The target is the bacterial protein archease: MTAGFEILDHTADIGVRAWGRTPEEMFEHAVRALFHLMYDPATIAPRLAREVEVHAEGYEYLLVDLFNEILYLFDAEKLAFGDVTILELSPERARIRLVGEPFDPSRHEGRIYVKAATLHQLKVEKRDGLWMGEVYLDI

The starting antibody Fv, numbered sequentially along each chain, is: VH: QVQLVQSGAEVKKPGASVKVSCKAFGYTFTLDVSHWVRQAPGQGLEWVGWIYPRSGKTKYAQKFQGRVTMTRDTSISTAYMELSRLRSDDTAVYYCARGDFYDDLSRLDVWGQGTMVTVSS VL: DIQMTQSPSSVSASVGDRVTIACRASQDIDKYLNWYQQRPGKAPQLLIYAADKLESGVPSRFSGSGSGTDFTLTINSLQPEDFATYYCQQDYTDATTFGGGTKLEIK

Co-folded model of the target and the binder:
């Protein structure tokens, strides 16, 4: 009924499904699901912020591009995030604020290594008054 | 103008509790961390803890664990600190401060005016 | 917890003097060090962040330096309004700590 997410774990595929009353709520929960896959967001302290902006044609490609930017920040800059705010969202543009801290193996436990977000079975749709998104991941 | 306005001075007996409020103006309360710092008369600054208003997550200095509770009401942009089982050495000015995430650093760039809490028998 | 040690605890100086205040961390905190000024009866005010960056509106006679464990606040050509207490603070961990303070008094 309200916004949320679930992990998609089928045989050979790992992904996320998220939903909300608005595209913004769905995007927020999709990003929170990605955090949950990568680490325990509750252990990530609010010490720094990053803004991320992506441009694409449609919510589906925007969501994949956001996921890949978040993965880049973890891999290249060693940053982990416990919170997200959707600052601006249209079918062509997304801007978000990520709050977290440098990942520290002595204080944080990594879960699943995610190599990339993929286009495999990528879906964003409105169903029964809810926006729903599904993104599968390369691990 | 960005500012933090705190509740007024309190006089308490040992064993009581005190709850200090801190109302934020001129910025989005939920986007920054709220800290509490105290200063006993003639002494230095002592960090008490922080609350992140968006999630309600808290962190307390070890010496205050079990006696301090930080909460917030995001509808009125207000943070609270409650300290229980007061002792005479809890007599201090209690400040709230904003932890701003400018340039990847957490720094205390805006401070409230302070709230004097006096604990005496 | 990370211990922050300031020295000296107090210093007397005259208007126009140059003053240096030291802060030492018990472990490497990179550049995660802030400096605050507190005038008598007032709340602290941020002067310097990230060890060497001036907060907006802070006069250029203030400067900070250092990284790792040893940090310095320098005030060139003291003014009457600079007589106050100065605190360093590490924000390297999610449990920030302050130095003991340095009181700067007029001679």
């Amino acid at each position: 009924m309200t916004a949320g997410f679930e992990i998609l774990d089928h045989t050979a595929d790992i992904g996320v499904r998220a939903w909300g009353r608005t595209p913004e709520e769905m995007f927020e929960h999709a990003v929170r699901a990605l955090f949950h896959l990568m680490y325990d967001p509750a252990t990530i302290a609010p010490r720094l912020a990053r803004e991320v902006e992506v441009h694409a044609e449609g919510y589906e490609y925007l969501l994949v591009d956001l996921f890949n930017e978040i993965l880049y920040l973890f891999d290249a800059e060693k940053l982990a995030f416990g919170d997200v705010t959707i600052l601006e969202l249209s079918p062509e543009r997304a801007r978000i604020r990520l709050v977290g801290e440098p990942f520290d193996p002595s204080r944080h436990e990594g879960r699943i290594y995610v190599k990339a977000a993929t286009l495999h079975q990528l879906k964003v749709e409105k169903r029964d008054g809810l926006w729903m998104g599904e993104v599968y991941l390369d691990i | 103008q960005v500012q933090l306005v705190q509740s007024g001075a309190e006089v308490k007996k040992p064993g009581a509790s005190v709850k200090v409020s801190c109302k934020a103006f001129g910025y989005t309360f939920t986007l920054d961390v709220s800290h509490w710092v105290r200063q006993a008369p003639g002494q230095g600054l002592e960090w008490v803890g922080w609350i992140y208003p968006r999630s309600g997550k808290t962190k307390y200095a070890q010496k205050f664990q079990g006696r301090v509770t930080m909460t917030r009401d995001t509808s009125i942009s207000t943070a609270y600190m409650e300290l229980s089982r007061l002792r005479s050495d809890d007599t201090a000015v209690y400040y709230c401060a904003r932890g701003d995430f400018y340039d990847d650093l957490s720094r205390l760039d805006v401070w409230g005016q302070g709230t004097m809490v006096t604990v005496s028998s | 917890d990370i211990q922050m040690t300031q020295s000296p605890s107090s210093v007397s100086a005259s208007v126009g003097d140059r003053v240096t205040i030291a802060c030492r961390a018990s472990q490497d905190i990179d550049k995660y060090l802030n400096w605050y000024q507190q005038r008598p009866g007032k709340a602290p005010q941020l002067l310097i962040y990230a060890a060497d960056k001036l907060e907006s509106g802070v006069p250029s006679r203030f400067s900070g330096s250092g990284s790792g464990t040893d940090f310095t606040l320098t005030i060139n050509s003291l003014q009457p309004e600079d007589f106050a207490t100065y605190y360093c603070q590490q924000d390297y961990t999610d449990a920030t700590t302050f130095g003991g303070g340095t009181k700067l008094e007029i001679k």

All structures and binding outcomes described here are computational estimates, and none has been measured experimentally.

## Heavy-chain Leu31Phe

The heavy-chain replacement Leu31Phe, in CDR-H1, far outperforms the starting design in silico and becomes the working design. Leucine lies against target Arg97 and hydrogen-bonds to it through the backbone. Phenylalanine keeps both interactions and also reaches target Leu87, so the gain probably comes from the larger ring covering more nonpolar surface.

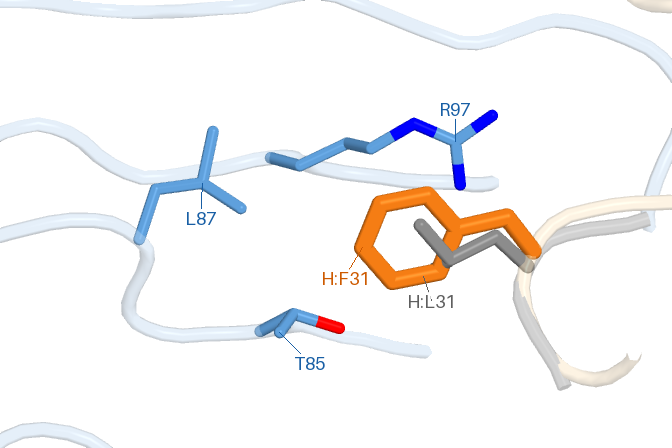
Heavy-chain Leu31Phe, with the old side chain in gray, the new one in orange, and target Thr85, Leu87 and Arg97 in blue. Only one of the repeated predictions is pictured each time, with dashes for its possible hydrogen bonds; the text counts only contacts that most of the models share.

## Heavy-chain Ser106Glu

With heavy-chain Ser106Glu in CDR-H3, the modelled interface improves, and the replacement is carried forward. Both residues only graze target Arg47, and heavy-chain Phe101 loses its contact with target Val99. A negative charge near the arginine may help, but no new contact accounts for the gain.

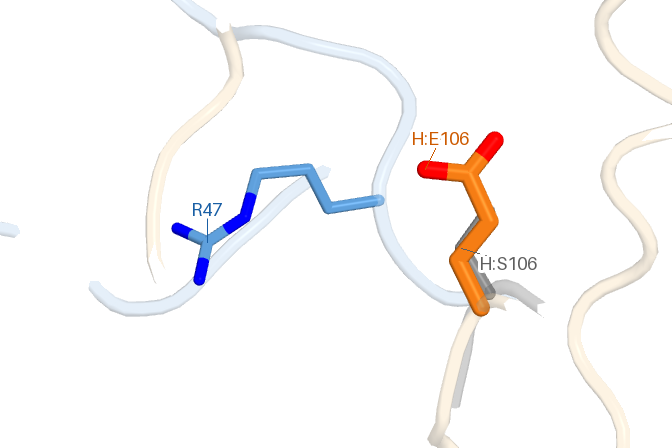
Heavy-chain Ser106Glu beside target Arg47.

## Heavy-chain Phe101Asn with light-chain Tyr92Leu and Asp94Trp

Combining heavy-chain Phe101Asn with light-chain Tyr92Leu and Asp94Trp gives a variant predicted to bind more weakly than the working design. In CDR-H3, Phe101 rests along target Pro46 to Ala49, whereas asparagine makes no lasting contact. In CDR-L3, Leu92 keeps the backbone hydrogen bond to target Arg47, and Trp94 leans on Arg47 where aspartate met Ala45. Heavy-chain Asp103 gains a salt bridge to target Arg50. Losing the phenylalanine ring is a plausible cause, although its effect is not isolated.

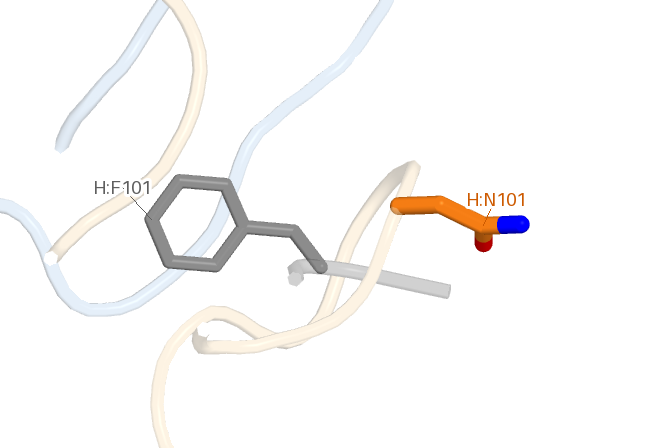
Heavy-chain Phe101Asn, with the old binder laid onto the new pose and no target residue near enough to draw.

## Heavy-chain Phe31Asp, Arg54Lys and Lys57Asn

Together, heavy-chain Phe31Asp, Arg54Lys and Lys57Asn underperform in silico and are set aside. Asp31 retains the backbone hydrogen bond but gives up the packing against target Leu87 and Arg97. In CDR-H2, Lys54 loses the salt bridge to target Glu28, and Asn57 loses the hydrogen bonds to the target backbone at Ala42 and Ile44. New contacts elsewhere, with target Ala45, Ala49 and Val99, do not compensate. This variant alone cannot apportion the loss.

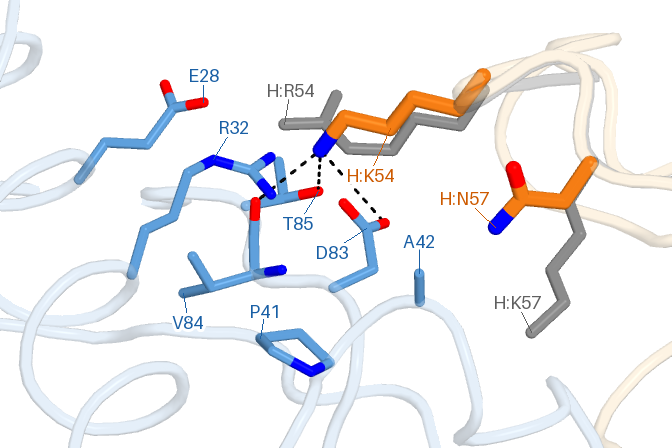
Heavy-chain Arg54Lys and Lys57Asn among target residues including Glu28, Ala42 and Asp83.

## Heavy-chain Arg54Lys

On its own, heavy-chain Arg54Lys leaves predicted binding about the same, and arginine stays. Lysine keeps the salt bridge to target Asp83 and the hydrogen bond to the Val84 backbone, while losing contact with Glu28 and Thr85. Those lost interactions therefore seem dispensable, which suggests that the previous decline owes more to heavy-chain position 31 or 57.

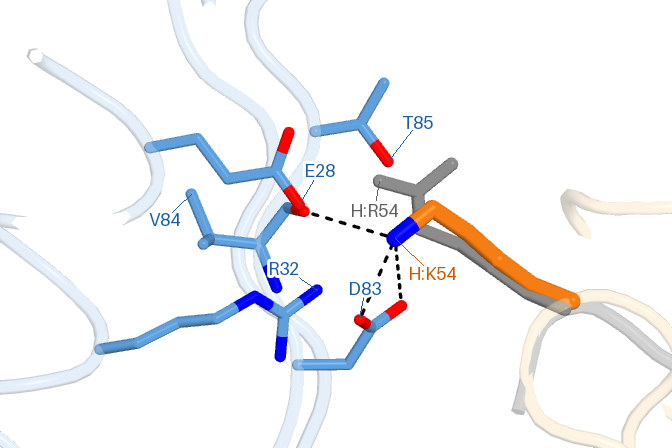
Heavy-chain Arg54Lys with target Glu28, Arg32, Asp83, Val84 and Thr85.

## Heavy-chain Val33Phe

The modelled interface deteriorates sharply with heavy-chain Val33Phe in CDR-H1. Valine sits against target Pro46, but with phenylalanine the antibody can no longer be placed reliably. The likely reading is that this space fits a small branched side chain and has no room for a ring.

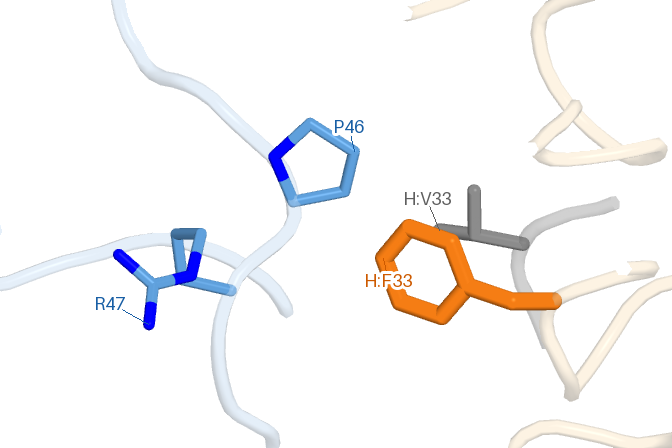
Heavy-chain Val33Phe near target Pro46 and Arg47.

## Heavy-chain Arg54Glu

The charge reversal heavy-chain Arg54Glu performs on a par with the working design in silico and is not adopted. Glutamate forfeits the salt bridges to target Glu28 and Asp83 and merely brushes Val84 and Thr85. Heavy-chain Tyr52 also loses its hydrogen bond to Asp83. However, heavy-chain Lys57 now pairs with Asp83, and the arginine's like-charge approach to target Arg32 is gone, which may offset the losses.

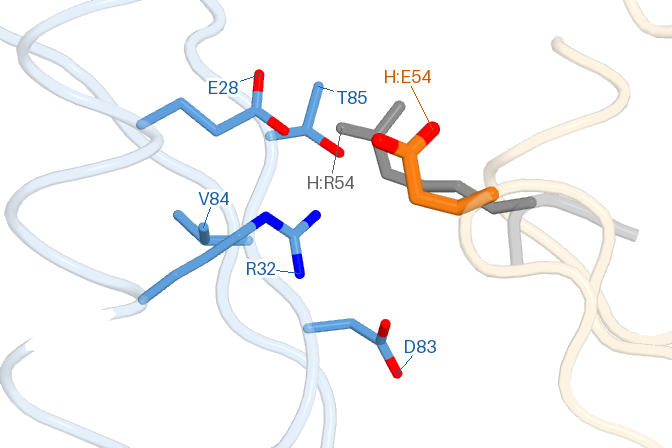
Heavy-chain Arg54Glu with target Glu28, Arg32, Asp83, Val84 and Thr85.

## Heavy-chain Tyr52Asn

Heavy-chain Tyr52Asn, in CDR-H2, is predicted to bind far more weakly. Tyrosine nestles against target Pro46, Asp83 and Val99 and hydrogen-bonds to Asp83, while the variant has no dependable binding mode. Asparagine can form hydrogen bonds too, but presumably lacks the reach and nonpolar area to span this patch.

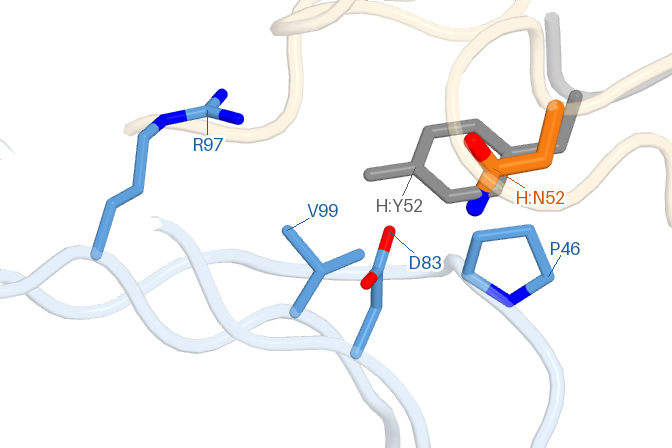
Heavy-chain Tyr52Asn with target Pro46, Asp83, Arg97 and Val99.

## Heavy-chain Arg107Ile

Heavy-chain Arg107Ile outperforms the working design in silico and is retained. Neither residue at this CDR-H3 position makes steady contact with the target, although heavy-chain Phe101 regains its packing against target Val99. The benefit may be indirect, arising from the loop's shape or from less positive charge near an arginine-rich surface.

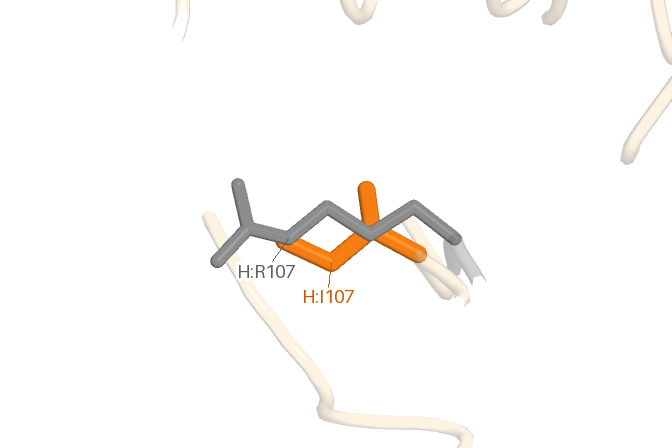
Heavy-chain Arg107Ile, with no target residue close enough to be shown.

## Heavy-chain Lys57Arg

The modelled interface is essentially unchanged by heavy-chain Lys57Arg, so the working design keeps lysine. Both side chains hydrogen-bond to the backbone of target Ala42 and Ile44, and they appear interchangeable as donors.

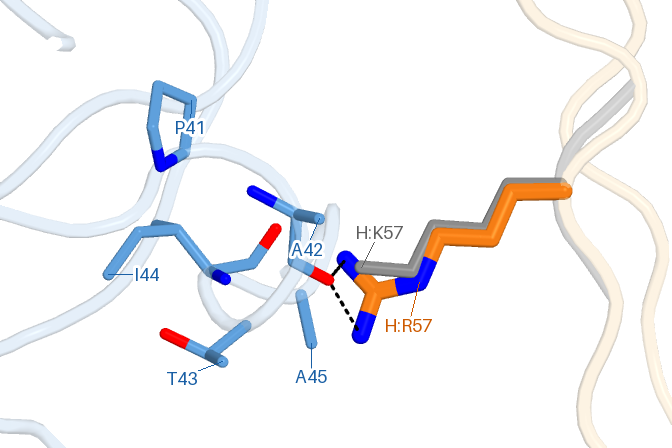
Heavy-chain Lys57Arg beside target Pro41 to Ala45.

## Light-chain Asp94Glu

Light-chain Asp94Glu makes no appreciable difference to predicted binding and is not carried forward. The longer side chain still rests on target Ala45 and adds a salt bridge to target Arg107. The cost of ordering and desolvating these flexible groups may cancel their attraction.

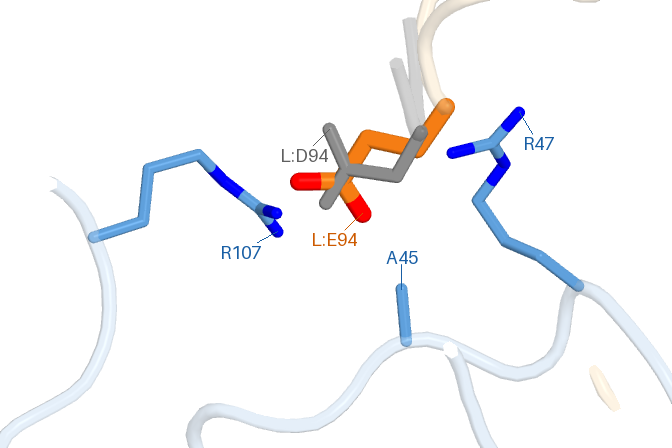
Light-chain Asp94Glu with target Ala45, Arg47 and Arg107.

## Heavy-chain Arg54Lys in the Ile107 background

Repeated on the updated working design, heavy-chain Arg54Lys is again neutral in silico, and arginine remains. As before, lysine holds on to target Asp83 and Val84, stays near Arg32, and lets go of Glu28 and Thr85. The repeat supports the view that arginine's extra contacts add little.

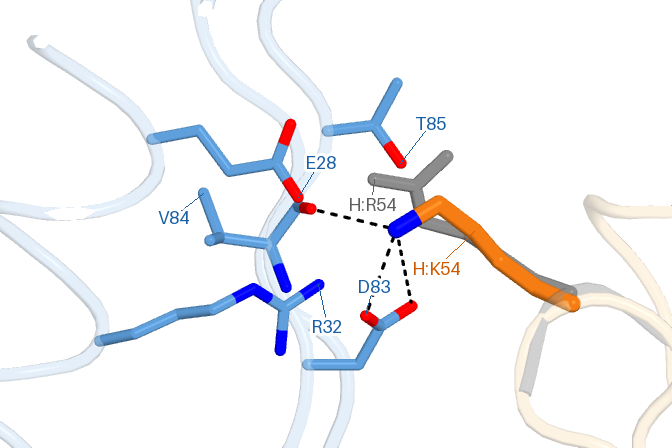
Heavy-chain Arg54Lys among target Glu28, Arg32 and Asp83 to Thr85.

## Heavy-chain Phe31Met, Tyr52Lys and Leu105Tyr

A variant carrying heavy-chain Phe31Met, Tyr52Lys and Leu105Tyr underperforms by a wide margin in silico. It yields no trustworthy pose, so only the former contacts can be read: Phe31 on target Leu87 and Arg97, Tyr52 on Pro46, Asp83 and Val99, and Leu105 skimming Arg47. The result agrees with the earlier sensitivity of heavy-chain Tyr52, though the other replacements may contribute.

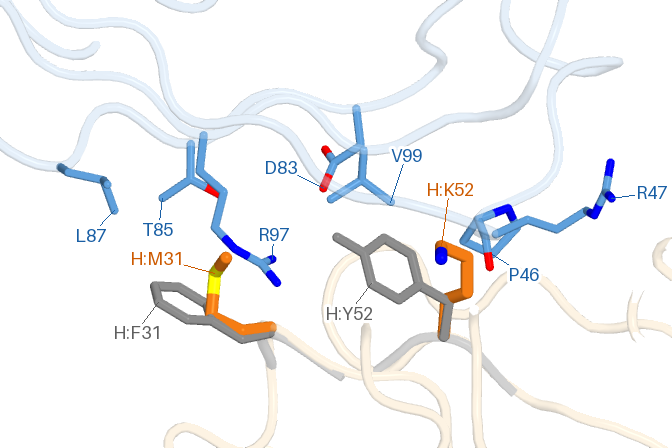
Heavy-chain Phe31Met and Tyr52Lys laid onto the earlier design's pose, with target residues including Pro46, Asp83, Leu87 and Arg97.

## Heavy-chain Lys57Val

Predicted binding holds level with heavy-chain Lys57Val, and the working design stands. Valine cannot supply lysine's hydrogen bonds to target Ala42 and Ile44 and makes no persistent contact instead. Those bonds therefore seem to contribute little, perhaps because water satisfies the target backbone equally well.

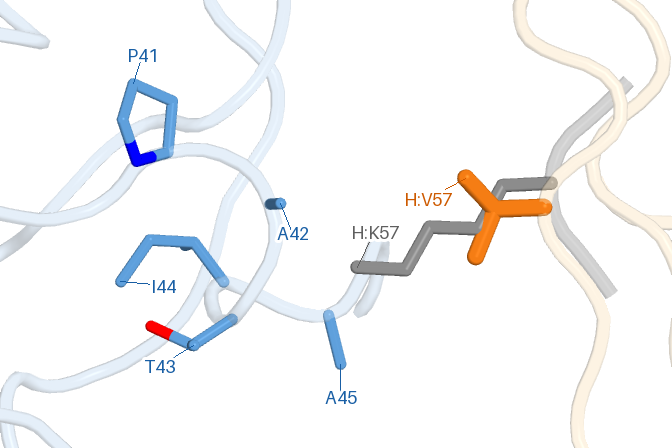
Heavy-chain Lys57Val beside target Pro41 to Ala45.

## Heavy-chain Phe31Tyr, Trp50Leu and Phe101Lys

When heavy-chain Phe31Tyr, Trp50Leu and Phe101Lys are combined, the modelled interface deteriorates severely. No reliable complex is obtained. In the working design, Trp50 of CDR-H2 and Phe101 both press on target Pro46, while Phe31 covers target Leu87. Stripping aromatic surface from around the proline is a likely explanation, but no single replacement can be blamed.

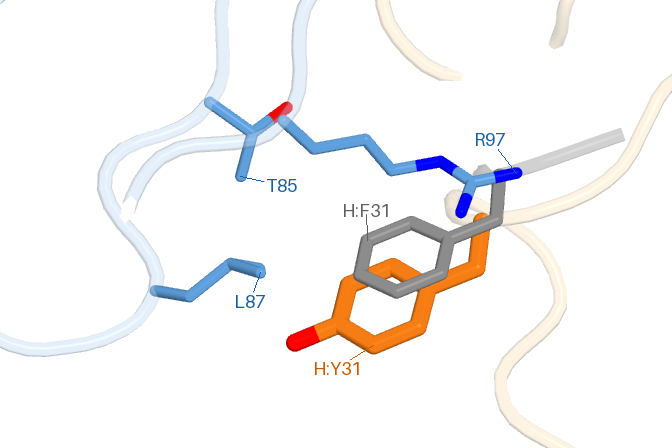
Heavy-chain Phe31Tyr with target Thr85, Leu87 and Arg97.

## Heavy-chain Ser34Met, Lys57Arg and Leu105Asn

The variant with heavy-chain Ser34Met, Lys57Arg and Leu105Asn is predicted to bind more tightly and becomes the working design. Position 34 has no steady target contact before or after, Arg57 preserves the bonds to target Ala42 and Ile44, and Asn105, like leucine, only brushes target Arg47. Heavy-chain Tyr52 loses contact with target Val99. These contacts do not explain the gain. Since Lys57Arg alone is neutral, an indirect effect of position 34 or 105, or of the combination, is plausible.

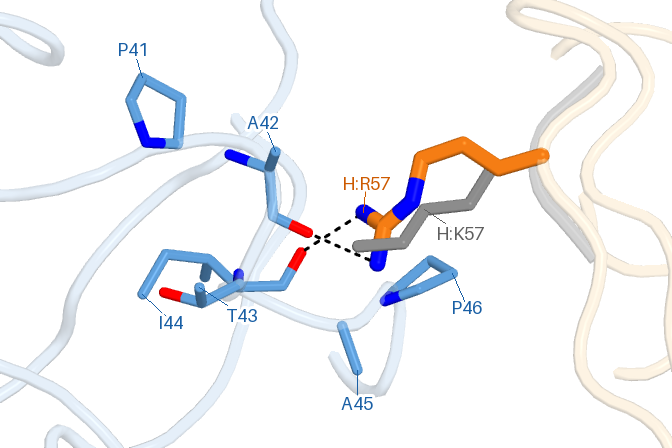
Heavy-chain Lys57Arg alongside target Pro41 to Pro46.

## The resulting design

The best design carries heavy-chain Leu31Phe, Ser34Met, Lys57Arg, Leu105Asn, Ser106Glu and Arg107Ile. It far outperforms the start in silico, and its interface is confidently predicted.

Its sequence is: VH: QVQLVQSGAEVKKPGASVKVSCKAFGYTFTFDVMHWVRQAPGQGLEWVGWIYPRSGRTKYAQKFQGRVTMTRDTSISTAYMELSRLRSDDTAVYYCARGDFYDDNEILDVWGQGTMVTVSS VL: DIQMTQSPSSVSASVGDRVTIACRASQDIDKYLNWYQQRPGKAPQLLIYAADKLESGVPSRFSGSGSGTDFTLTINSLQPEDFATYYCQQDYTDATTFGGGTKLEIK

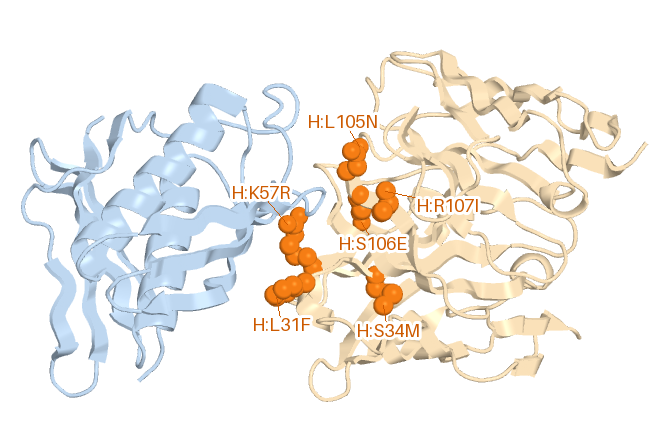
The whole final complex, with the target in pale blue, the binder in pale orange, and side chains that differ from the start as orange spheres.

Against archease, the predictions favor aromatic packing around the target's Pro46 loop and the neighboring strands. On the heavy chain, this means phenylalanine at position 31 to cover target Leu87 and Arg97, tyrosine at 52 to span Pro46 and Asp83, and a compact valine at 33. Heavy-chain Trp50 and Phe101 also appear worth keeping, although they are replaced only in combinations. In CDR-H3, Glu106 and Ile107 are favored despite little or no direct contact.

Heavy-chain positions 54 and 57 tolerate quite different side chains, and an added salt bridge from light-chain position 94 brings no predicted gain. The changes to avoid are a bulky ring at heavy-chain position 33 and the exchange of the interface's heavy-chain aromatics for smaller or charged residues.